# Notebook: a nanobody against High mobility group protein D-like

Target, High mobility group protein D-like (melanogaster subgroup): MPHCGPRPKKPVNEFLMWINSAGRNYIRAMHPGISPQEVLMKGSEMWGAMVDEEKVVWQEAARTAMADYKKKLEKWNTHKEQSEKTTQTDETVDRSA

Starting nanobody: QVQLVESGGGLVQTGDSLRLSCAASGRTSSLSFMGWFRQAPGKERELVAAIILDVDATYYADFAKGRFTISRDNAKNMLYLRMSSLKPEDTAVYYCAALGKGSNLVRPESWAYWGQGTQVTVSS

The two are predicted to dock like this:
Amino acid sequence: MPHCGPRPKKPVNEFLMWINSAGRNYIRAMHPGISPQEVLMKGSEMWGAMVDEEKVVWQEAARTAMADYKKKLEKWNTHKEQSEKTTQTDETVDRSA
Amino acid sequence: QVQLVESGGGLVQTGDSLRLSCAASGRTSSLSFMGWFRQAPGKERELVAAIILDVDATYYADFAKGRFTISRDNAKNMLYLRMSSLKPEDTAVYYCAALGKGSNLVRPESWAYWGQGTQVTVSS
């Protein structure tokens, strides 16, 4: 039986993209020894204080990543539906016995 | 401790395509994002495109959308900018940049590493 590949993973949002790529390192440099929980809280405060100009690259990158994910998911759903239809048809015939 | 070297610039005509390359060396495993800037004579350096390396998410300035494509080859530590439908206003020195000092990526001062630049000249 043909097998679909793995389900595509949903991309991170713009805040998570920023903090994982730039914000965490910046916060740790400013606050040596800060805990991971405190990094996330500080990052949330910094992100909330940023003006739109400061966020634009991250927002656009997140939008593009989400659009690409949705295209991959649509292809995956179509392929999975075709596989399930083929398998389901065969099982229905056999189950009548 | 990252070195960036651009190549692929030159003189082309309006409508031509050109691919710029950026070779990264040194401690490249720590890079989280890379991008391309350009600077035309008498103008400020401006962001053209960026890529967030962990997730391969991309950004394009409005003038680049539909005409330029940023991409990378992680195995070769190369960053590319494919430029198509080139116009005279695309004439500039193009710079490869990497790793931020800040969060506002459209600003040159937010980037830590820079190449020396490669000249692109588009004639009418």
């Amino acid at each position: 039986m043909p097998h679909c590949g793995p389900r595509p993973k949903k991309p991170v949002n713009e805040f998570l993209m920023w903090i994982n790529s730039a914000g965490r390192n910046y916060i740790r440099a400013m606050h040596p020894g800060i805990s991971p929980q405190e990094v996330l809280m500080k990052g949330s405060e910094m992100w909330g204080a940023m003006v739109d100009e400061e966020k634009v690259v991250w927002q656009e990158a997140a939008r593009t990543a989400m659009a690409d994910y949705k295209k991959k998911l649509e292809k995956w759903n179509t392929h999975k539906e075709q596989s399930e239809k083929t398998t389901q048809t065969d099982e229905t015939v056999d189950r009548s016995a | 401790q990252v070195q960036l070297v651009e190549s692929g610039g030159g003189l082309v005509q309006t409508g031509d395509s050109l691919r710029l390359s950026c070779a990264a060396s040194g401690r490249t495993s720590s890079l989280s994002f890379m991008g391309w800037f350009r600077q035309a004579p008498g103008k400020e350096r401006e962001l053209v495109a960026a890529i967030i390396l962990d997730v391969d998410a991309t950004y394009y300035a409005d003038f680049a959308k539909g005409r330029f494509t940023i991409s990378r080859d992680n195995a070769k530590n190369m960053l590319y900018l494919r430029m198509s439908s080139l116009k005279p206003e695309d004439t500039a020195v193009y710079y490869c940049a990497a790793l931020g000092k800040g969060s506002n990526l459209v600003r040159p001062e937010s980037w830590a590493y820079w190449g020396q630049g490669t000249q692109v000249t588009v004639s009418s």

Structures and outcomes here are computed, not measured: each change in binding reflects how a structure prediction model scores that variant's interface. Numbering is sequential along each chain.

## Ala57 in CDR2, then the CDR3 loop

When it comes to A57L, predicted binding to the target gets far worse. Binder Ala57 sits in CDR2, the second of the nanobody's three binding loops, and in the starting design it rests against the target's Met17 and Ala61. With leucine there, the model settles on no pose it trusts, so the new contacts can't be read. The likely reason is size: leucine is much bulkier than alanine, and the space may be tight. The starting design remains the running best.

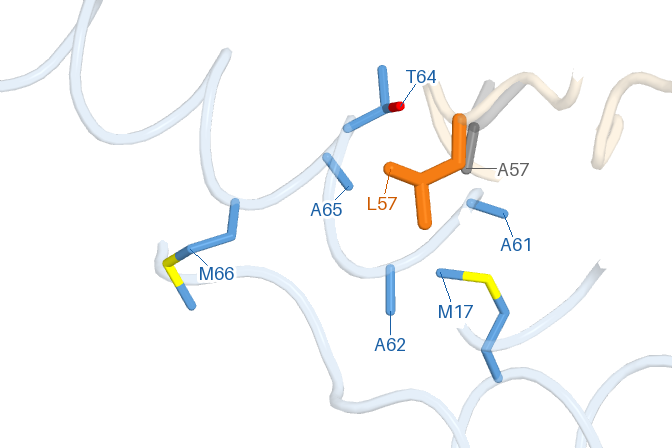
Close-up of A57L laid onto the earlier design's pose, with the old side chain gray, the new one orange and target residues, including Met17 and Ala61, blue. Only one of the repeated predictions is pictured each time, with dashes for its possible hydrogen bonds; the text follows the consensus of the predictions, so the two can differ.

For the R107Y variant, the interface with the target is predicted to bind worse. Arg107 of the binder, in CDR3, forms a salt bridge with the target's Glu53. Tyr107 makes only slight contact with that glutamate. Tyrosine carries no positive charge to pair with the acid, which probably explains the loss. Arg107 stays.

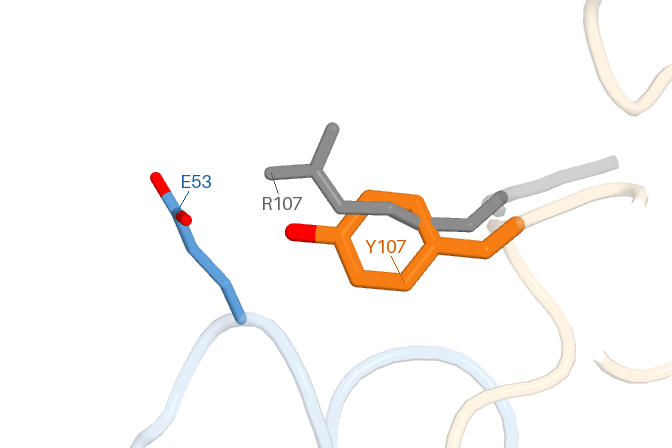
Close-up of R107Y, with the target's Glu53 drawn.

Grafting S103N onto the running best leaves its predicted grip on the target about the same. Ser103, also in CDR3, hydrogen-bonds to the target's Trp18, touches Trp18 and Met50, and makes a backbone hydrogen bond to Trp58. Asn103 gives these up for faint contacts with Met46, Met50 and Glu54, while the neighboring Asn104 gains a hydrogen bond to Glu53. Polar contacts lost and gained may roughly cancel. The edit isn't carried forward.

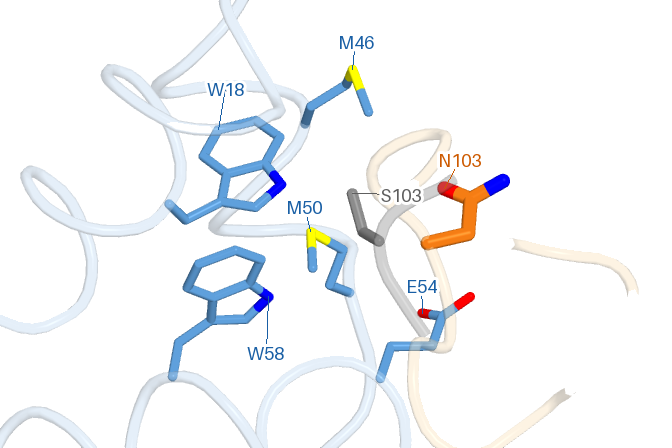
Close-up of S103N, with the target's Trp18, Met46, Met50, Glu54 and Trp58 drawn.

Let's talk about F33Y + K101Y + L105G. Together they are predicted to hurt binding to the target badly. Phe33, in CDR1, lies against the target's Ser21, Ala22 and Trp58; Lys101, in CDR3, grazes Tyr26; Leu105, also in CDR3, covers Val57 and Trp58. The variant gets no trustworthy pose. Glycine removes the whole greasy side chain at 105, a plausible cause, but the three edits arrive together and none can be singled out. The running best is unchanged.

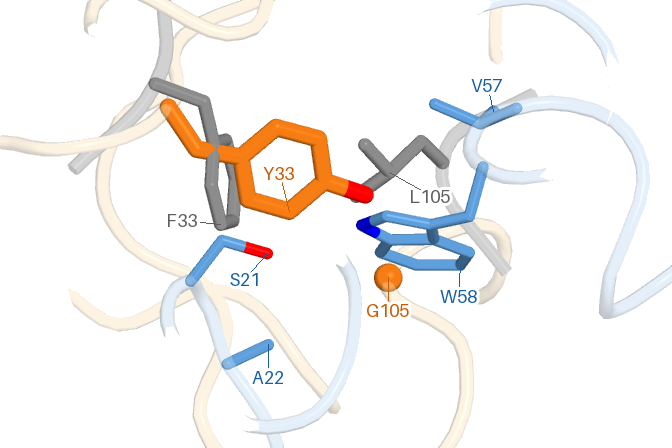
Close-up of F33Y and L105G, with the target's Ser21, Ala22, Val57 and Trp58 drawn.

## Tyr59 beside Val57 and Glu60 of the target

With Y59T, the association of this binder with the target is predicted to deteriorate sharply. Tyr59, in CDR2, packs against the target's Val57 and Glu60. Once it is threonine, the model offers no pose worth reading. Threonine is smaller and has no aromatic ring, so it probably can't cover the same surface. Tyr59 stays.

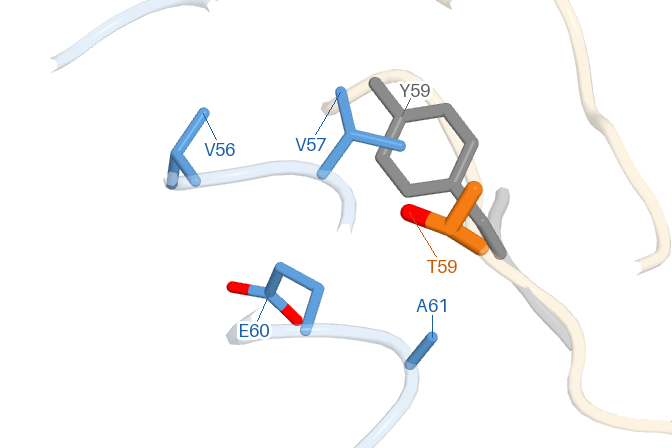
Close-up of Y59T, with the target's Val56, Val57, Glu60 and Ala61 drawn.

When it comes to Y59R, predicted binding to the target again gets far worse. This edit tests the same tyrosine with a long, positively charged side chain, which on paper could pair with the target's Glu60. No dependable pose shows whether it does. Since neither threonine nor arginine serves here, the aromatic ring itself seems to matter, more than reach or charge. The starting design is still the running best.

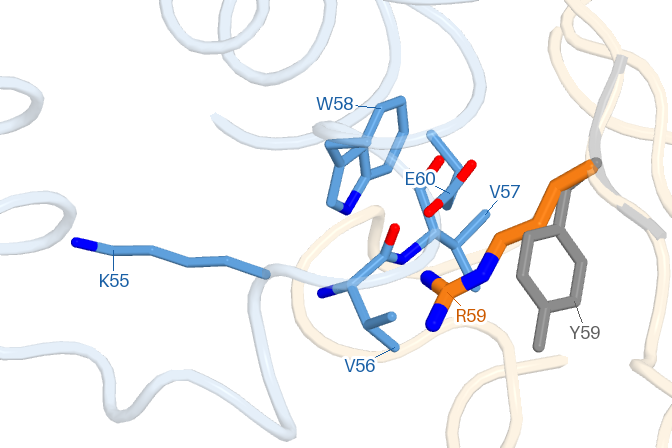
Close-up of Y59R laid onto the earlier design's pose, with target residues including Val57, Trp58 and Glu60 drawn.

## Leu105, and edits spread across the loops

For the L105F variant, the interface with the target is predicted to bind about as well as before. Leu105 and Phe105 both pack on the target's Val57 and Trp58, so one large hydrophobic side chain appears to stand in for another. Around it, Val55 picks up Asn20 and Val106 picks up Val57, while Ser32 loses its contacts with Ser21, including a hydrogen bond to that residue's backbone, and Phe33 lets go of Ser21 too. Leu105 is kept.

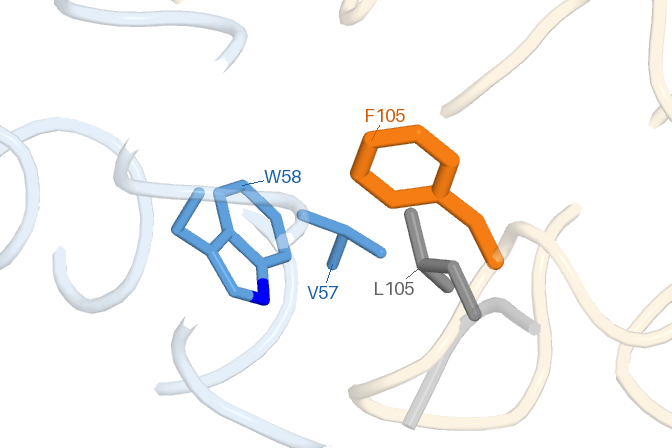
Close-up of L105F, with the target's Val57 and Trp58 drawn.

Grafting S32N + I52M + Y59G onto the running best is predicted to loosen its grip on the target severely. Ser32, in CDR1, hydrogen-bonds to the backbone of the target's Ser21; Ile52, in CDR2, packs on Met17 and Trp58; Tyr59 covers Val57 and Glu60. The model commits to no pose for the trio. Losing Tyr59 is a fair suspect, because threonine and arginine there do as badly on their own, but this variant doesn't separate the three. None is carried forward.

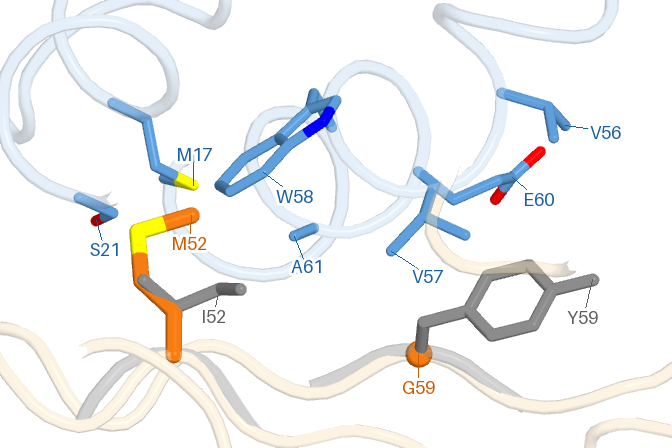
Close-up of I52M and Y59G laid onto the earlier design's pose, with target residues including Met17, Val57, Trp58 and Glu60 drawn.

Let's talk about S32T + A57S + N104K. This trio, too, is predicted to hurt binding to the target badly. It changes Ser32 at the target's Ser21, Ala57 at Met17 and Ala61, and Asn104, a CDR3 residue lying against Glu54. Each swap looks mild, and a lysine near a glutamate might even be expected to help. With no reliable pose, the contacts can't say which edit does the damage. The running best holds its place.

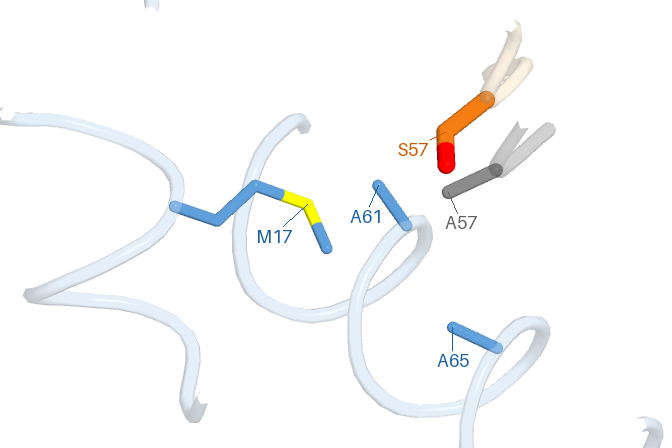
Close-up of A57S, with the target's Met17, Ala61 and Ala65 drawn.

## Ile52, Ser103 and Tyr59

With I52R, the association of this binder with the target is predicted to deteriorate sharply. Ile52 packs on the target's Met17 and Trp58, a largely hydrophobic surface. The arginine variant yields no pose the model stands behind. A charged side chain is probably a poor replacement for a greasy one against that pair. Ile52 stays.

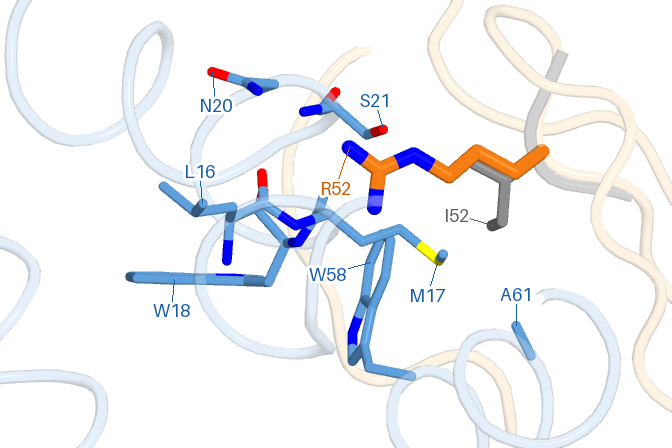
Close-up of I52R laid onto the earlier design's pose, with target residues including Met17, Trp18 and Trp58 drawn.

When it comes to S103R, predicted binding to the target gets better. Ser103 gives up its hydrogen bonds to the target's Trp18 and Trp58, and Arg103 forms a salt bridge with Glu54 instead. That opposite-charge pairing, which the uncharged Asn103 couldn't make, is the likely gain. It outweighs some losses nearby: Ser32 drops Ser21, Ala57 drops Ala61, and the binder's Asp62 comes close to Glu60, a like charge. S103R is carried forward, and the design with Arg103 becomes the running best.

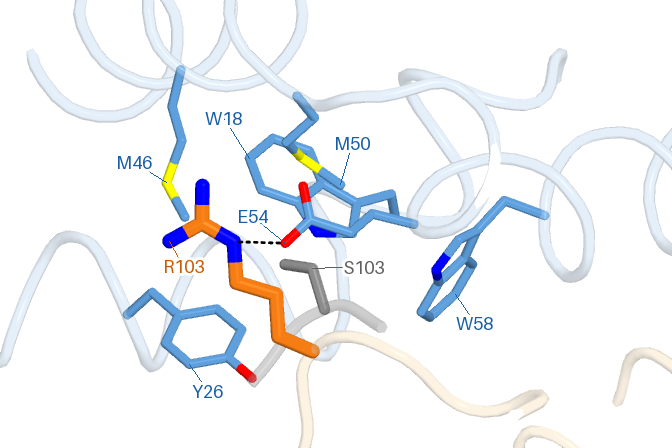
Close-up of S103R, with target residues including Trp18, Met50, Glu54 and Trp58 drawn.

For the Y59N variant, the interface with the target is predicted to bind far worse. The running best now has Arg103, but Tyr59 is doing its old job against the target's Val57 and Glu60. Asparagine is small, polar and not aromatic, and the model finds no convincing pose with it. This fits the threonine and arginine results: position 59 seems to need its ring. Tyr59 stays.

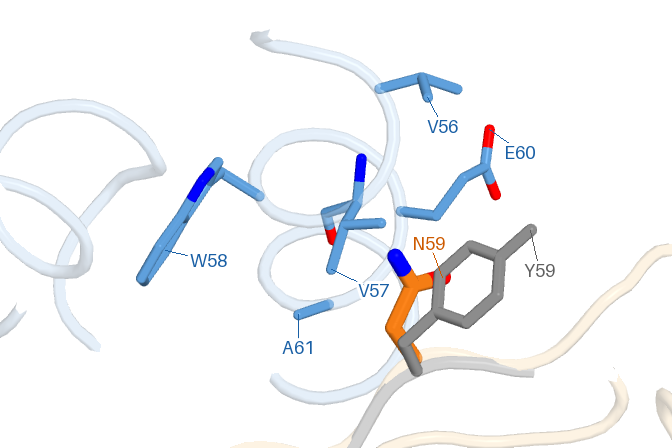
Close-up of Y59N laid onto the earlier design's pose, with target residues including Val57, Trp58 and Glu60 drawn.

## Asn104 and Val106 in CDR3

Grafting N104G onto the running best is predicted to loosen its grip on the target severely. Asn104 hydrogen-bonds to the target's Glu53 and packs on both Glu53 and Glu54. Glycine has no side chain to do either, which is the simplest explanation, although without a credible pose the new arrangement stays unseen. Asn104 is kept.

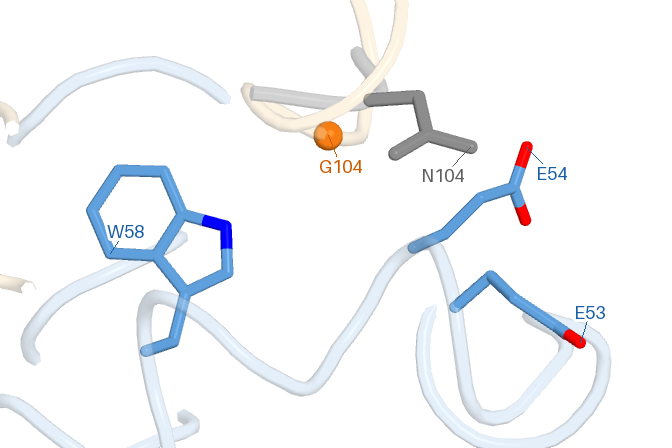
Close-up of N104G, with the target's Glu53, Glu54 and Trp58 drawn.

Let's talk about V106L. It is predicted to help binding to the target. Val106 packs on the target's Glu53, an acidic neighbor; Leu106 packs on Val56 and Val57 instead. The larger hydrophobic side chain probably finds better company there. Ser32 also regains Ser21, and Asp62 is no longer crowded against Glu60, though Asp54 and Val55 lose their contacts with Ser21 and Asn20. V106L is carried forward, so the running best now holds Arg103 and Leu106.

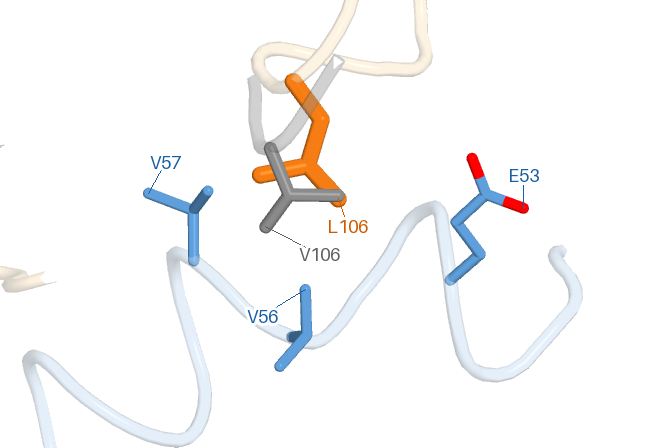
Close-up of V106L, with the target's Glu53, Val56 and Val57 drawn.

## Asp54 in CDR2 and Ala112 in CDR3

With D54V, the association of this binder with the target seems to hold, by prediction. Asp54 only brushes the target's Asn20, and Val54 has no lasting contact at all, so there is probably little here to lose. Elsewhere Ser32 regains a hydrogen bond to the backbone of Ser21, Ile52 gains Met17 and Leu106 gains Glu53, yet the predicted outcome barely moves. Asp54 stays.

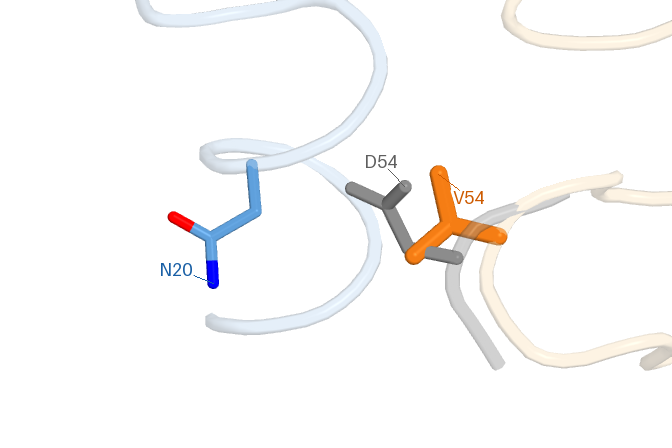
Close-up of D54V, with the target's Asn20 drawn.

When it comes to A112D, predicted binding to the target gets worse. Ala112 lies near the end of CDR3 and has no steady contact with the target, and neither does Asp112. The contacts therefore don't explain the drop. The running best keeps Ala112.

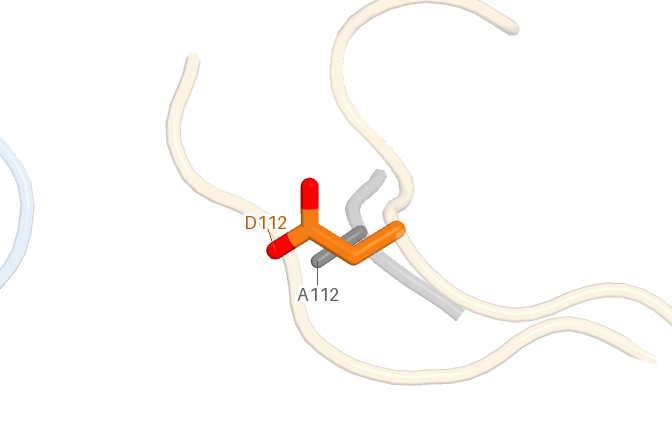
Close-up of A112D, with no target residue close enough to be drawn.

## The start of CDR3

For the L99S + G100S + K101G variant, the interface with the target is predicted to bind better. Leu99 and Lys101 only skim the target's Asn25 and Tyr26, and Gly100 touches nothing steadily. Afterward, the backbone of Ser100 hydrogen-bonds to Asn25, the backbone of Gly102 does the same to Trp18, Ser32 packs on Ala22 and Ile52 on Met17. Smaller side chains may let the loop sit closer, but the edits come as a set and can't be credited separately. All three are carried forward, joining Arg103 and Leu106.

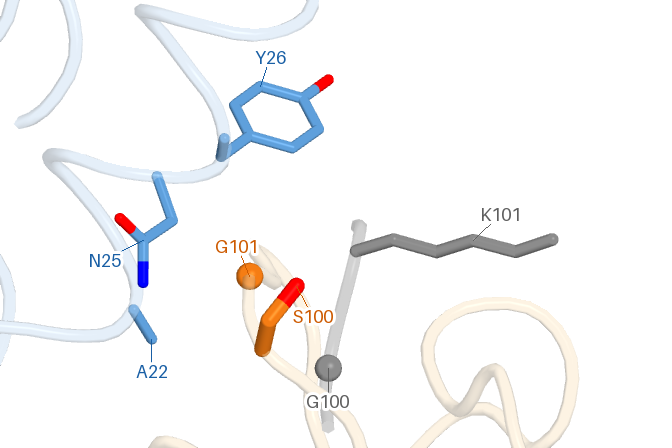
Close-up of G100S and K101G, the old binder laid onto the new pose, with the target's Ala22, Asn25 and Tyr26 drawn.

Grafting S100G + G102N + R103S onto the running best is predicted to loosen its grip on the target severely. The backbone hydrogen bonds from Ser100 to Asn25 and from Gly102 to Trp18 and Ala22 disappear. So does Arg103's salt bridge with Glu54, along with its packing on Tyr26, Met46 and Met50; Ser103 offers one backbone hydrogen bond to Trp58 in return. Losing the charge pair probably contributes, but the trio doesn't show how much. None of these edits is kept.

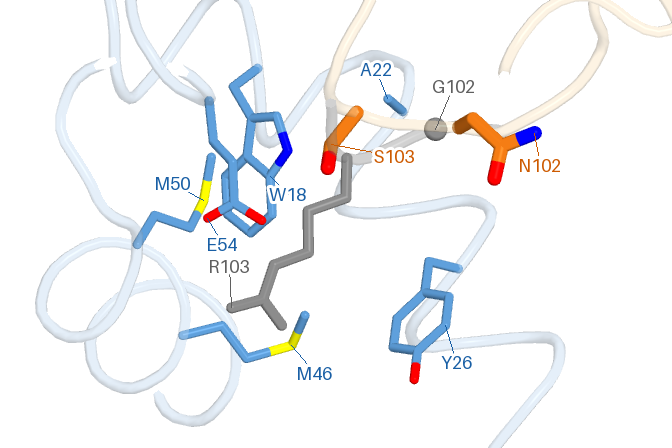
Close-up of G102N and R103S, with target residues including Trp18, Ala22, Met50 and Glu54 drawn.

## The whole interface

The overall best is the design carrying L99S + G100S + K101G + S103R + V106L. It is predicted to bind far better than the starting nanobody, with a confidently modelled interface.

Final design: QVQLVESGGGLVQTGDSLRLSCAASGRTSSLSFMGWFRQAPGKERELVAAIILDVDATYYADFAKGRFTISRDNAKNMLYLRMSSLKPEDTAVYYCAASSGGRNLLRPESWAYWGQGTQVTVSS

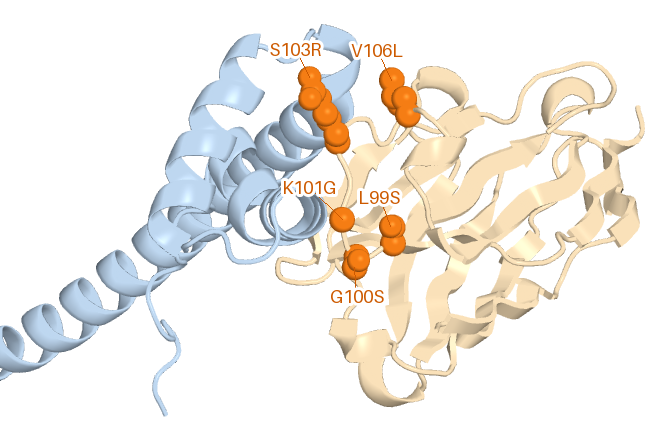
The whole final complex, with the target pale blue, the binder pale orange and the side chains that differ from the start shown as orange spheres.

## What this target wants from a binder

The predictions favor a hydrophobic core flanked by charge pairs. In CDR2, position 59 wants tyrosine against the target's Val57 and Glu60: threonine, arginine and asparagine each fail there alone. Position 52 wants a greasy side chain such as isoleucine on Met17 and Trp58, and arginine is to be avoided. Position 57 favors small alanine over bulky leucine; serine is untested by itself.

In CDR3, position 105 accepts leucine or phenylalanine over Val57 and Trp58, and position 106 favors leucine over valine beside Val56 and Val57. The target's acidic pair calls for partners: Arg107 for Glu53, Arg103 for Glu54, and Asn104 touching both. Tyrosine at 107 and glycine at 104 are predicted to cost binding, while serine or asparagine at 103 gives up the charge pair. Small residues at 99 to 101 look favorable, but only as a set.

Some advice stays tentative. Changes at Ser32 and Phe33 are tried only in company, so their own worth is unknown. Position 54 seems tolerant of valine. Aspartate at 112 is best avoided, even though no contact says why.